Client: The target is a UPF0033 domain-containing protein from the TACK group.

Target sequence: MRRNTRFIDLRGQKSPFALIRIAKEVKKAKPDEILEFLVDDPETVDEVSPWSERTGNKIISMKKEDSSWIIRIRRRS

Starting nanobody, numbered sequentially: QVQLVESGGGLVQAGGSLRLSCAASGSIDLILNMGWYRQAPGKQREVVATSGFSGRTYYADSVKGRFTISRDNDKNTVDLQMNNLKPEDTADYYCRAVVLRDGEYLGIYWGQGTQVTVSS

A model of the two together, with the target as the first chain:
Amino acid sequence: MRRNTRFIDLRGQKSPFALIRIAKEVKKAKPDEILEFLVDDPETVDEVSPWSERTGNKIISMKKEDSSWIIRIRRRS
Amino acid sequence: QVQLVESGGGLVQAGGSLRLSCAASGSIDLILNMGWYRQAPGKQREVVATSGFSGRTYYADSVKGRFTISRDNDKNTVDLQMNNLKPEDTADYYCRAVVLRDGEYLGIYWGQGTQVTVSS
């Protein structure tokens, strides 16, 4: 499937490095751009919500598939 | 910016106990993780215990059952209760925090370290 959304595979990366990578990629994105992240670290999943709330970047969806999560994030305006 | 200050290190006999404390201060919006790492002479720094945002804890296998990490989010502190200490626990112990500051910057911050020496 061709996506207009950038996809970043972070499986195998643990907290805090996975979240630091998410924050970096989102900061480089255009305003309102949606990025998709694949994460398999539960600690990172717990961290993304408070990070999203404090930074203004919005979690569009968070879906668990097997041992991973697909997290879609929209960069703040 | 962000400062971490450790306390509680010292010299103790094998089988004894120590409690380490670390306080974070400065420009802090949110602390996502706080934990303790240690480095013995000639070895790489290793994780000892961490406390995540949701209260999830991690312990290295070598300290499970003997060490307890506790965190106070109101005071931005993390403590490490170390029981049944062994000579192999001798190391410099460092506090580490993952901090969101100034509304956008995620960073990893370290304290200066506190020495723990366990004599046999």

Consultant: Every structure and outcome here comes from computation, not from measurement in an assay.

Client: Does predicted binding get worse or better with Ser54His/Leu106Ile?

Consultant: Better, most likely, so this becomes the baseline. In the binder's CDR2, His54 stays against target Asp46 without serine's hydrogen bond. In CDR3, Ile106 keeps leucine's hydrophobic contacts with target Leu19 and Ile20, while binder Glu104 switches its salt bridge from target Arg76 to Lys27. The contacts don't reveal which swap helps.

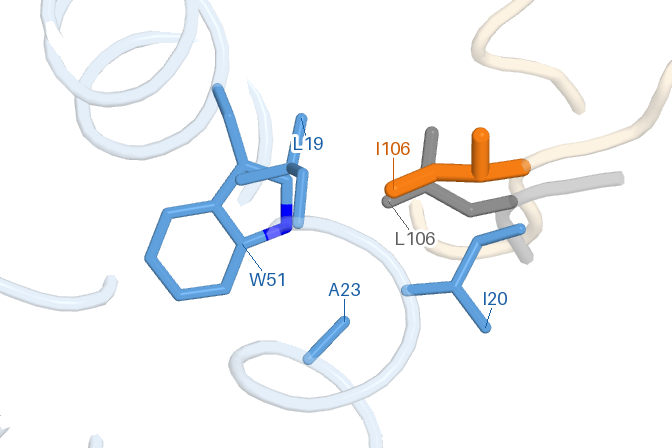
Leu106Ile beside target Leu19, Ile20, Ala23 and Trp51, with the old side chain gray, the new one orange and target residues blue. Only one of the repeated predictions is pictured each time, with dashes for its possible hydrogen bonds; the description keeps to bonds found in a majority of the models.

Client: Would Leu30Met/Ile106Leu be preferred over the baseline?

Consultant: No, the baseline is predicted to bind far better. Met30 in CDR1 meets target Pro50 and Arg54 as leucine does, and Leu106 keeps target Leu19 and Ile20. These similar contacts don't explain the drop, though methionine's greater flexibility could carry a cost.

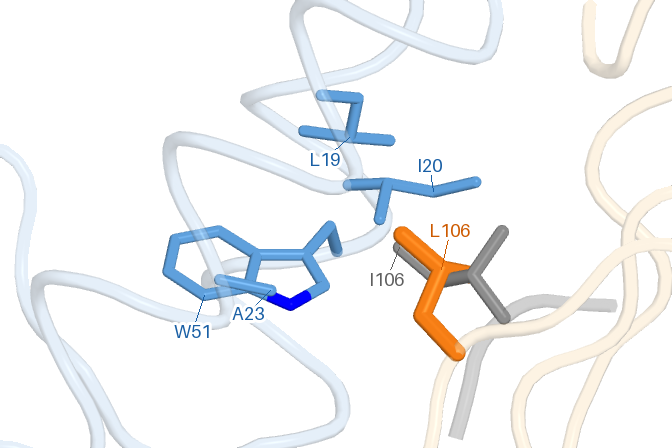
Ile106Leu with target Leu19, Ile20, Ala23 and Trp51.

Client: Is Leu32Phe/Ile106Leu predicted to strengthen or weaken binding?

Consultant: Predicted to weaken it. Leu32 in CDR1 rests against target Glu47, and phenylalanine also reaches Leu19, Pro50 and Trp51. Binder Leu106 adds target Ala23. The wider contact brings no net benefit, and either swap could be responsible.

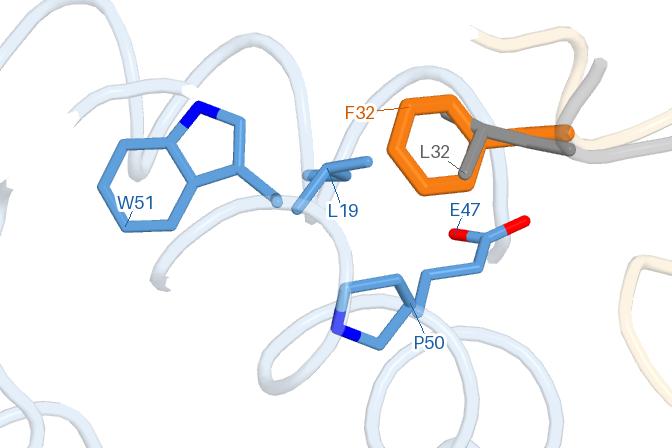
Leu32Phe among target Leu19, Glu47, Pro50 and Trp51.

Client: Does Asp29Tyr/His54Gln strengthen binding?

Consultant: No, predicted binding gets weaker. Asp29 in CDR1 makes a backbone hydrogen bond to target Arg54, whereas tyrosine finds no lasting partner. Gln54 stays against target Asp46, like histidine. Binder Leu30 and Leu100 also lose target Arg54 and Thr55 respectively, suggesting a looser hold on that helix.

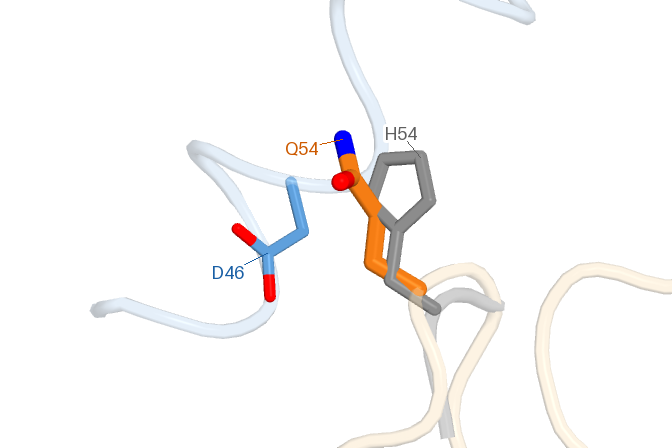
His54Gln next to target Asp46.

Client: Should I expect worse or better binding from Glu104Asp/Ile106Phe?

Consultant: Much worse, most likely. The shorter Asp104 keeps the salt bridge to target Lys27, and Phe106 extends beyond target Leu19 and Ile20 to Ala23 and Trp51. Binder Arg56 loses its salt bridge to target Glu43. The ring may be too bulky here, but its effect isn't separated from the aspartate's.

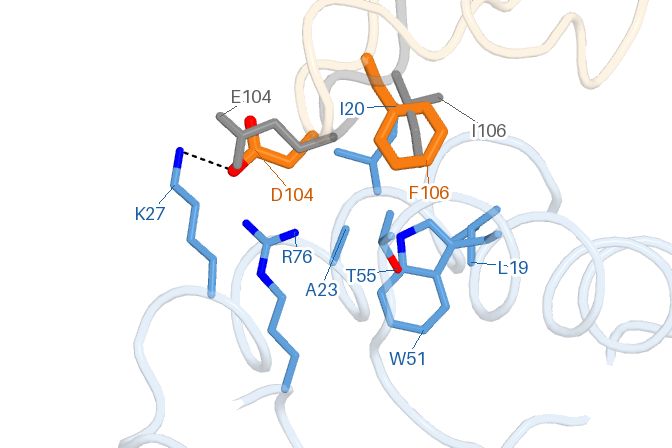
Ile106Phe and Glu104Asp with target Leu19, Ile20, Ala23, Lys27, Trp51, Thr55 and Arg76.

Client: Would Leu30Gln/Tyr105Lys engage the target better than the baseline?

Consultant: No, the prediction strongly favors the baseline. Leu30 lies against target Pro50 and Arg54, which polar glutamine only grazes. Tyr105 in CDR3 just brushes target Lys27, and lysine makes no consistent contact. Lost hydrophobic packing is a plausible cause, as is a positive charge placed near the target's lysine.

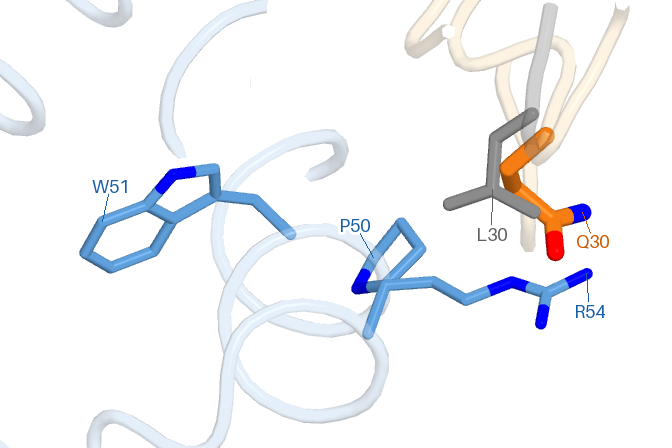
Leu30Gln near target Pro50, Trp51 and Arg54.

Client: Is Asp29Gly/Phe53Asn predicted to strengthen or weaken the interaction?

Consultant: Predicted to weaken it greatly. Gly29 loses the backbone hydrogen bond to target Arg54. Asn53 in CDR2 still meets target Pro50, but a small amide probably covers a proline ring less well than phenylalanine does. Binder His54 and Arg56 also let go of target Asp46 and Glu43 respectively.

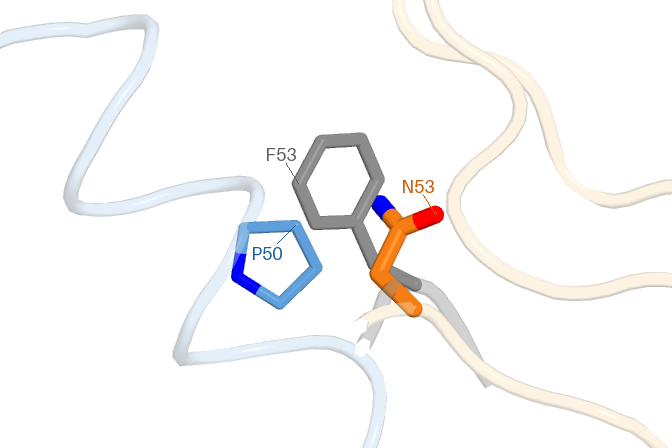
Phe53Asn at target Pro50, with the old binder laid onto the new pose.

Client: Does Phe53Tyr/Arg56Phe tighten binding?

Consultant: No, predicted binding stays about the same, so the baseline stands. Tyr53 keeps an aromatic ring on target Pro50 and adds a backbone hydrogen bond to Asp46. In CDR2, Arg56 touches target Pro42 and forms a salt bridge with Glu43; phenylalanine instead lies across Pro42, Glu43 and Asp46. Broader packing may make up for the lost charge.

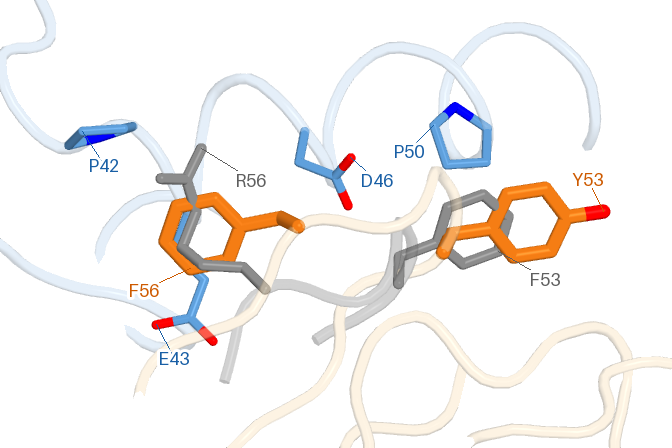
Arg56Phe and Phe53Tyr with target Pro42, Glu43, Asp46 and Pro50.

Client: Does the prediction get worse or better with Arg96Ile/Val98Phe?

Consultant: Far worse, most likely. Both sit in CDR3 near target Pro16. Arg96 skims that proline, and isoleucine loses touch with the target. Val98 rests on the proline, and phenylalanine adds target Ser15. The ring may crowd this spot, or arginine may matter more than its light contact suggests.

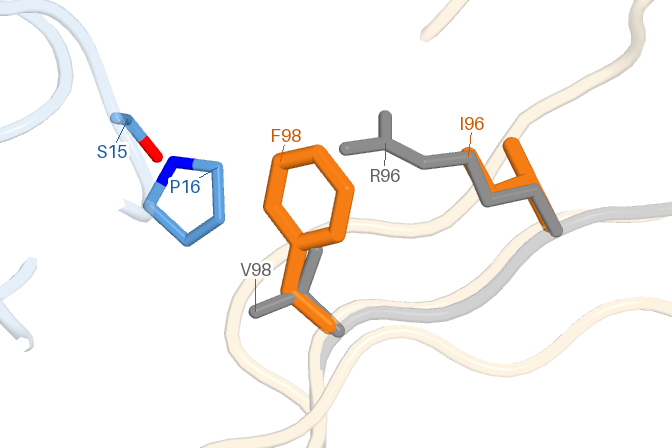
Val98Phe and Arg96Ile beside target Ser15 and Pro16.

Client: Would Gly52Ala/Gly103Pro be preferred for engaging the target?

Consultant: No, neither it nor the baseline is predicted to bind better. In CDR2, Gly52 grazes target Glu43, while alanine settles against Asp46. In CDR3, Gly103 grazes target Thr55, while proline has no stable contact. The salt bridges to target Glu43 and Lys27 disappear, perhaps offset by binder Leu32 reaching target Pro50 and Trp51.

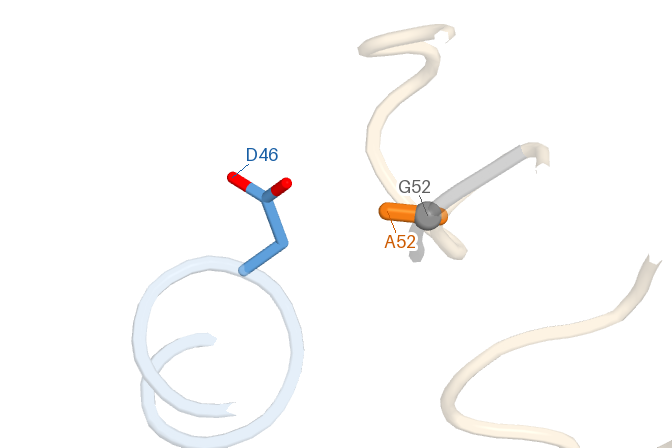
Gly52Ala at target Asp46, with the old binder laid onto the new pose.

Client: Is Arg56Ile/Glu104Trp predicted to strengthen or weaken binding?

Consultant: Neither; predicted binding stays about the same. Ile56 gives up the salt bridge to target Glu43 and sits against Pro42 and Asp46. Trp104 trades the bridge to target Lys27 for a broad surface covering Val26, Lys27, Asn57 and Arg76. Those bridges seem replaceable when packing takes over.

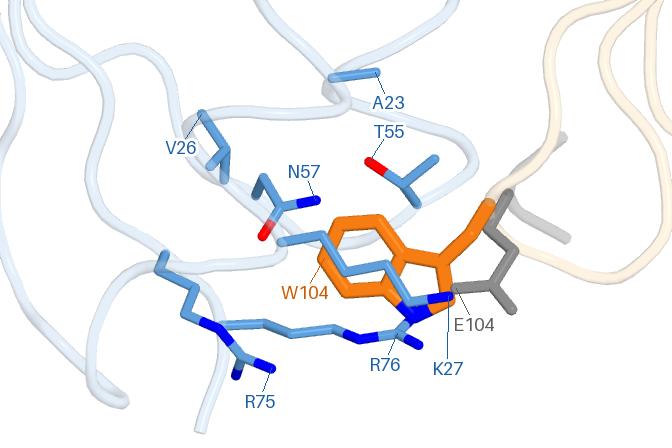
Glu104Trp with target Ala23, Val26, Lys27, Thr55, Asn57, Arg75 and Arg76.

Client: Does Gly103Asn/Ile108Leu strengthen binding?

Consultant: Yes, it is predicted to, and both swaps join the baseline. Where Gly103 only skims target Thr55, asparagine has a side chain to lay against Arg54. In CDR3, Leu108 keeps isoleucine's contact with target Pro16 but drops Phe17. Binder Asn33 and Thr50 gain hydrogen bonds to target Glu47 and Glu43 respectively, as Arg56 loses its salt bridge. The whole binder may sit better, though neither swap can take the credit alone.

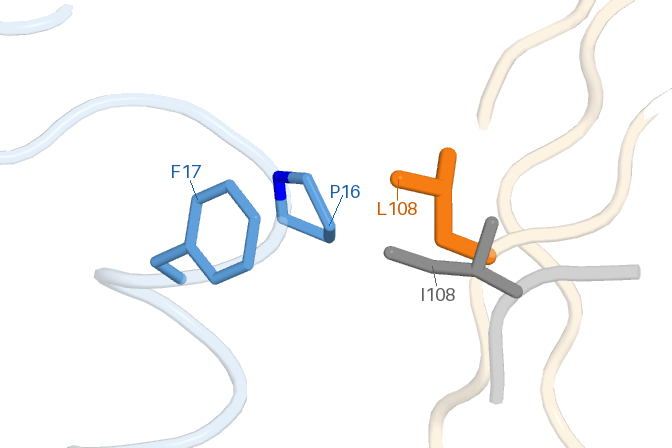
Ile108Leu beside target Pro16 and Phe17.

Client: Is binding expected to get worse or better with His54Lys/Leu100Tyr?

Consultant: Much worse, most likely. His54 now hydrogen-bonds to the side chain and backbone of target Asp46 and touches Pro50. Lysine, despite its complementary charge, merely leans on Asp46. In CDR3, Tyr100 adds target Trp51 to leucine's contacts with Arg54 and Thr55. Binder Asp29, Asn33 and Thr50 lose their hydrogen bonds, so the larger side chains may disturb the fit.

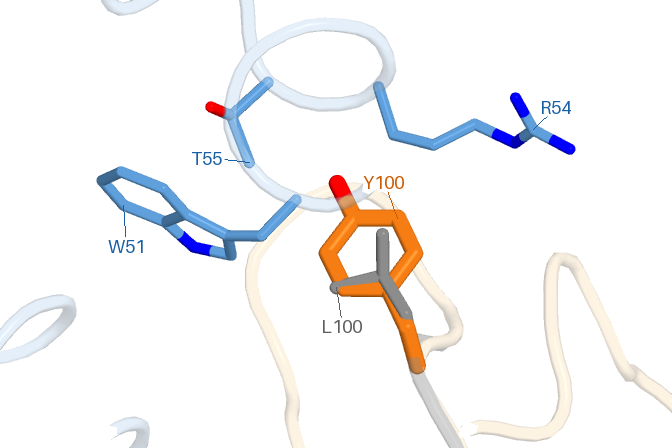
Leu100Tyr with target Trp51, Arg54 and Thr55.

Client: Would Asp29Tyr/Glu104Ser be preferred over the baseline?

Consultant: No, the baseline is predicted to bind better. Tyr29 touches target Arg54 but lacks aspartate's backbone hydrogen bond. Ser104 loses both the packing and the salt bridge with target Lys27, and only brushes Arg54 and Thr55. Unlike tryptophan, serine has little surface to offer in exchange, which may contribute.

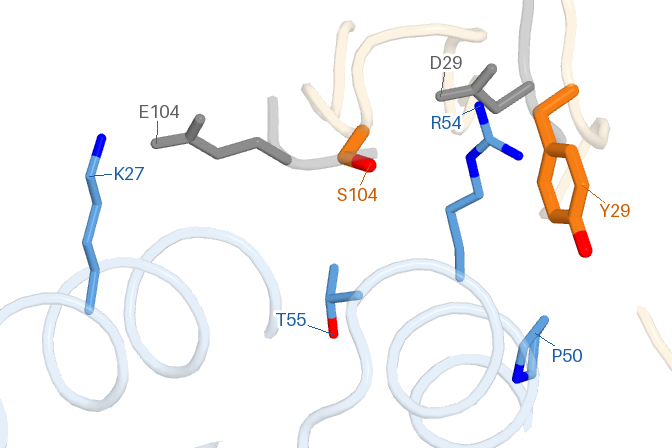
Glu104Ser and Asp29Tyr with target Lys27, Pro50, Arg54 and Thr55.

Client: Is Gly52Asn/Leu100Ile predicted to strengthen or weaken binding?

Consultant: Neither; the prediction hardly moves, and the baseline stays. Binder position 52 remains marginal, with glycine skimming target Asp46 and asparagine skimming Glu43. Ile100 keeps target Arg54 and exchanges Thr55 for Trp51. A hydrophobic side chain of the same size appears acceptable here.

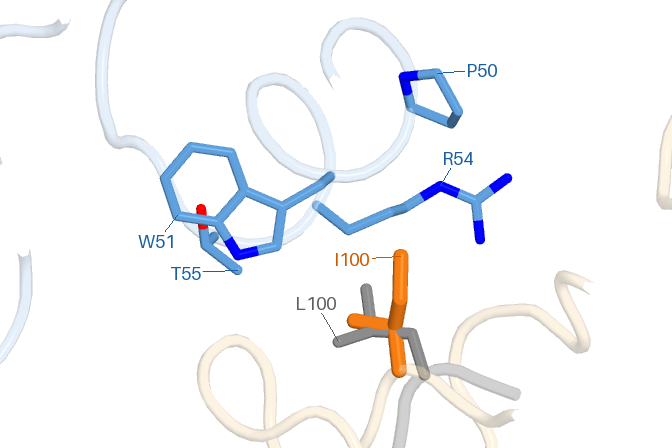
Leu100Ile near target Pro50, Trp51, Arg54 and Thr55.

Client: Does Glu104Asn/Leu108Phe strengthen the interaction?

Consultant: No, modelled binding gets weaker. Neutral Asn104 leaves target Lys27 for Thr55, giving up the salt bridge. Phe108 keeps target Pro16 and adds Phe17, but binder Asn103 comes away from target Arg54. The aromatic contact apparently doesn't repay these losses.

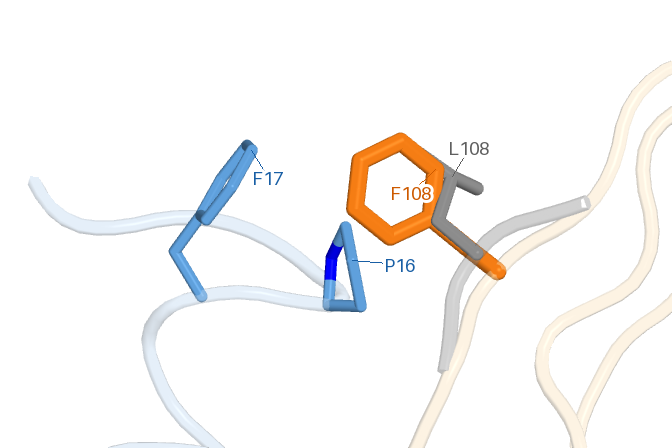
Leu108Phe against target Pro16 and Phe17.

Client: Does predicted binding get worse or better with His54Ser/Ile106Leu?

Consultant: Worse, most likely. Ser54 hydrogen-bonds to target Asp46 but lacks histidine's bond to its backbone and the contact with Pro50. Leu106 keeps target Leu19 and Ile20 but misses Trp51, which isoleucine reaches in this baseline. This undoes the first variant's swaps, and the prediction again prefers the histidine and isoleucine pair.

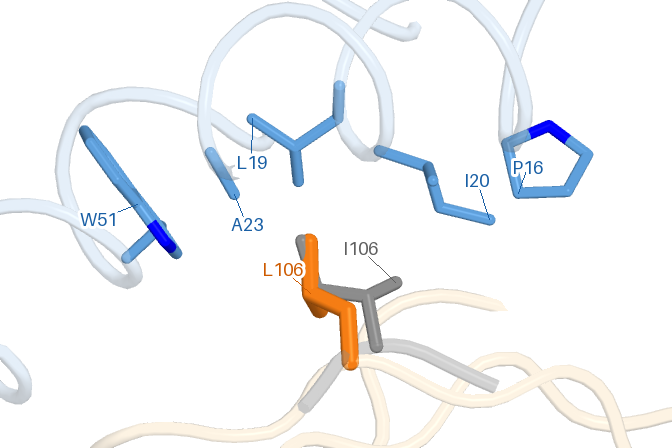
Ile106Leu with target Pro16, Leu19, Ile20, Ala23 and Trp51.

Client: Would His54Ser/Arg56Tyr be preferred over the baseline?

Consultant: Yes, it is predicted to bind better, and it becomes the baseline. Arg56 touches only target Pro42 by now, whereas tyrosine spreads over Pro42, Glu43 and Asp46. Ser54 gives up histidine's packing but hydrogen-bonds to the backbone of target Asp46, and binder residues 54, 55 and 56 all make backbone hydrogen bonds with that aspartate. Small serine and flat tyrosine may let CDR2 close around it. Since serine also appears in the previous variant, its value may depend on the accompanying swap.

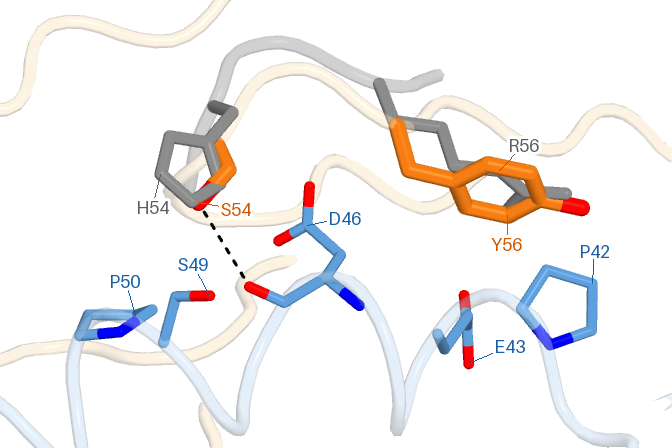
His54Ser and Arg56Tyr with target Pro42, Glu43, Asp46, Ser49 and Pro50.

Client: Is Leu32Ile/Ile106Leu predicted to strengthen or weaken binding?

Consultant: Predicted to weaken it greatly. Ile32 keeps target Glu47 and picks up Leu19, but loses leucine's contacts with Pro50 and Trp51. Leu106 adds target Ala23 to Leu19 and Ile20. The binder shifts position, and its Asn33 and Thr50 lose their hydrogen bonds. Where a side chain branches seems to matter, though either swap could drive the shift.

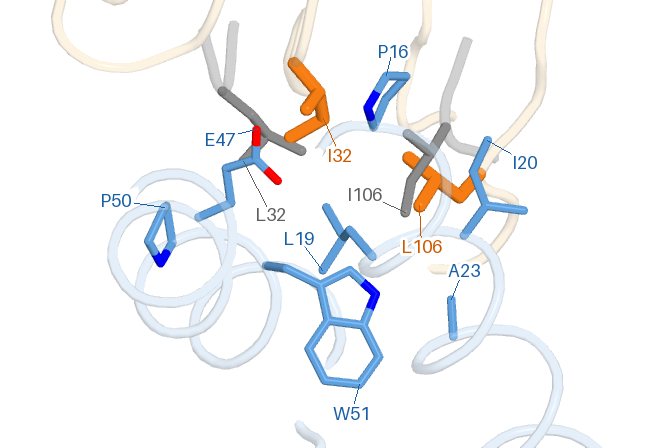
Ile106Leu and Leu32Ile with target Pro16, Leu19, Ile20, Ala23, Glu47, Pro50 and Trp51.

Client: Which design is best overall?

Consultant: The one carrying Arg56Tyr/Gly103Asn/Leu106Ile/Ile108Leu, with binder position 54 back at serine. It is predicted to bind far better than the starting nanobody, and its interface is modelled with confidence.

Final sequence: QVQLVESGGGLVQAGGSLRLSCAASGSIDLILNMGWYRQAPGKQREVVATSGFSGYTYYADSVKGRFTISRDNDKNTVDLQMNNLKPEDTADYYCRAVVLRDNEYIGLYWGQGTQVTVSS

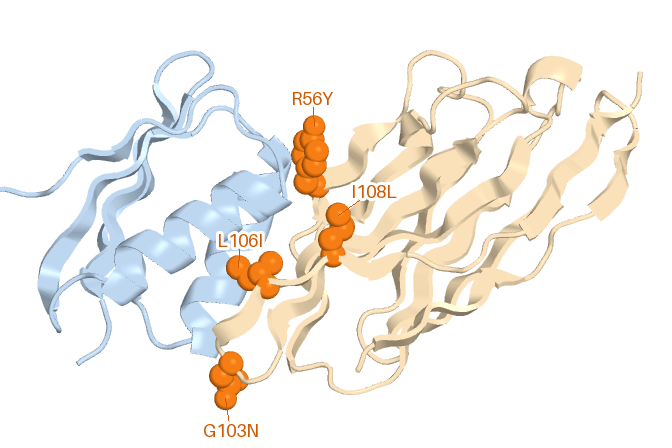
The whole final complex, with the target pale blue, the binder pale orange and side chains that differ from the start as orange spheres.

Client: What does this target want from a binder?

Consultant: The predictions favor a close fit to a mostly helical surface, though paired swaps make each preference an inference. Around target Asp46, they favor a CDR2 that supplies backbone hydrogen bonds, with serine at 54, tyrosine at 56 and an aromatic ring at 53 over target Pro50. Binder Asn33 and Thr50 add hydrogen bonds to the neighboring glutamates.

Along target Pro50, Trp51, Arg54 and Thr55, they favor leucines at binder 30 and 32 and leucine or isoleucine at 100, with binder Asp29 and Asn103 beside the arginine. On target Pro16, Leu19 and Ile20, they favor modest aliphatic side chains: the binder's Val98, Leu108 and Ile106. Binder Arg96 bonds to the backbone of target Ser15, and Glu104 pairs with target Lys27, where tryptophan also seems tolerated.

The predictions discourage replacing binder Asp29, putting polar amides at 30 or 53, or putting small neutral residues at 104. Every variant that replaces Ile106, even with leucine, is predicted to bind worse. So is every variant with an aromatic ring at binder 32, 98, 100 or 108, even though those rings touch more of the target.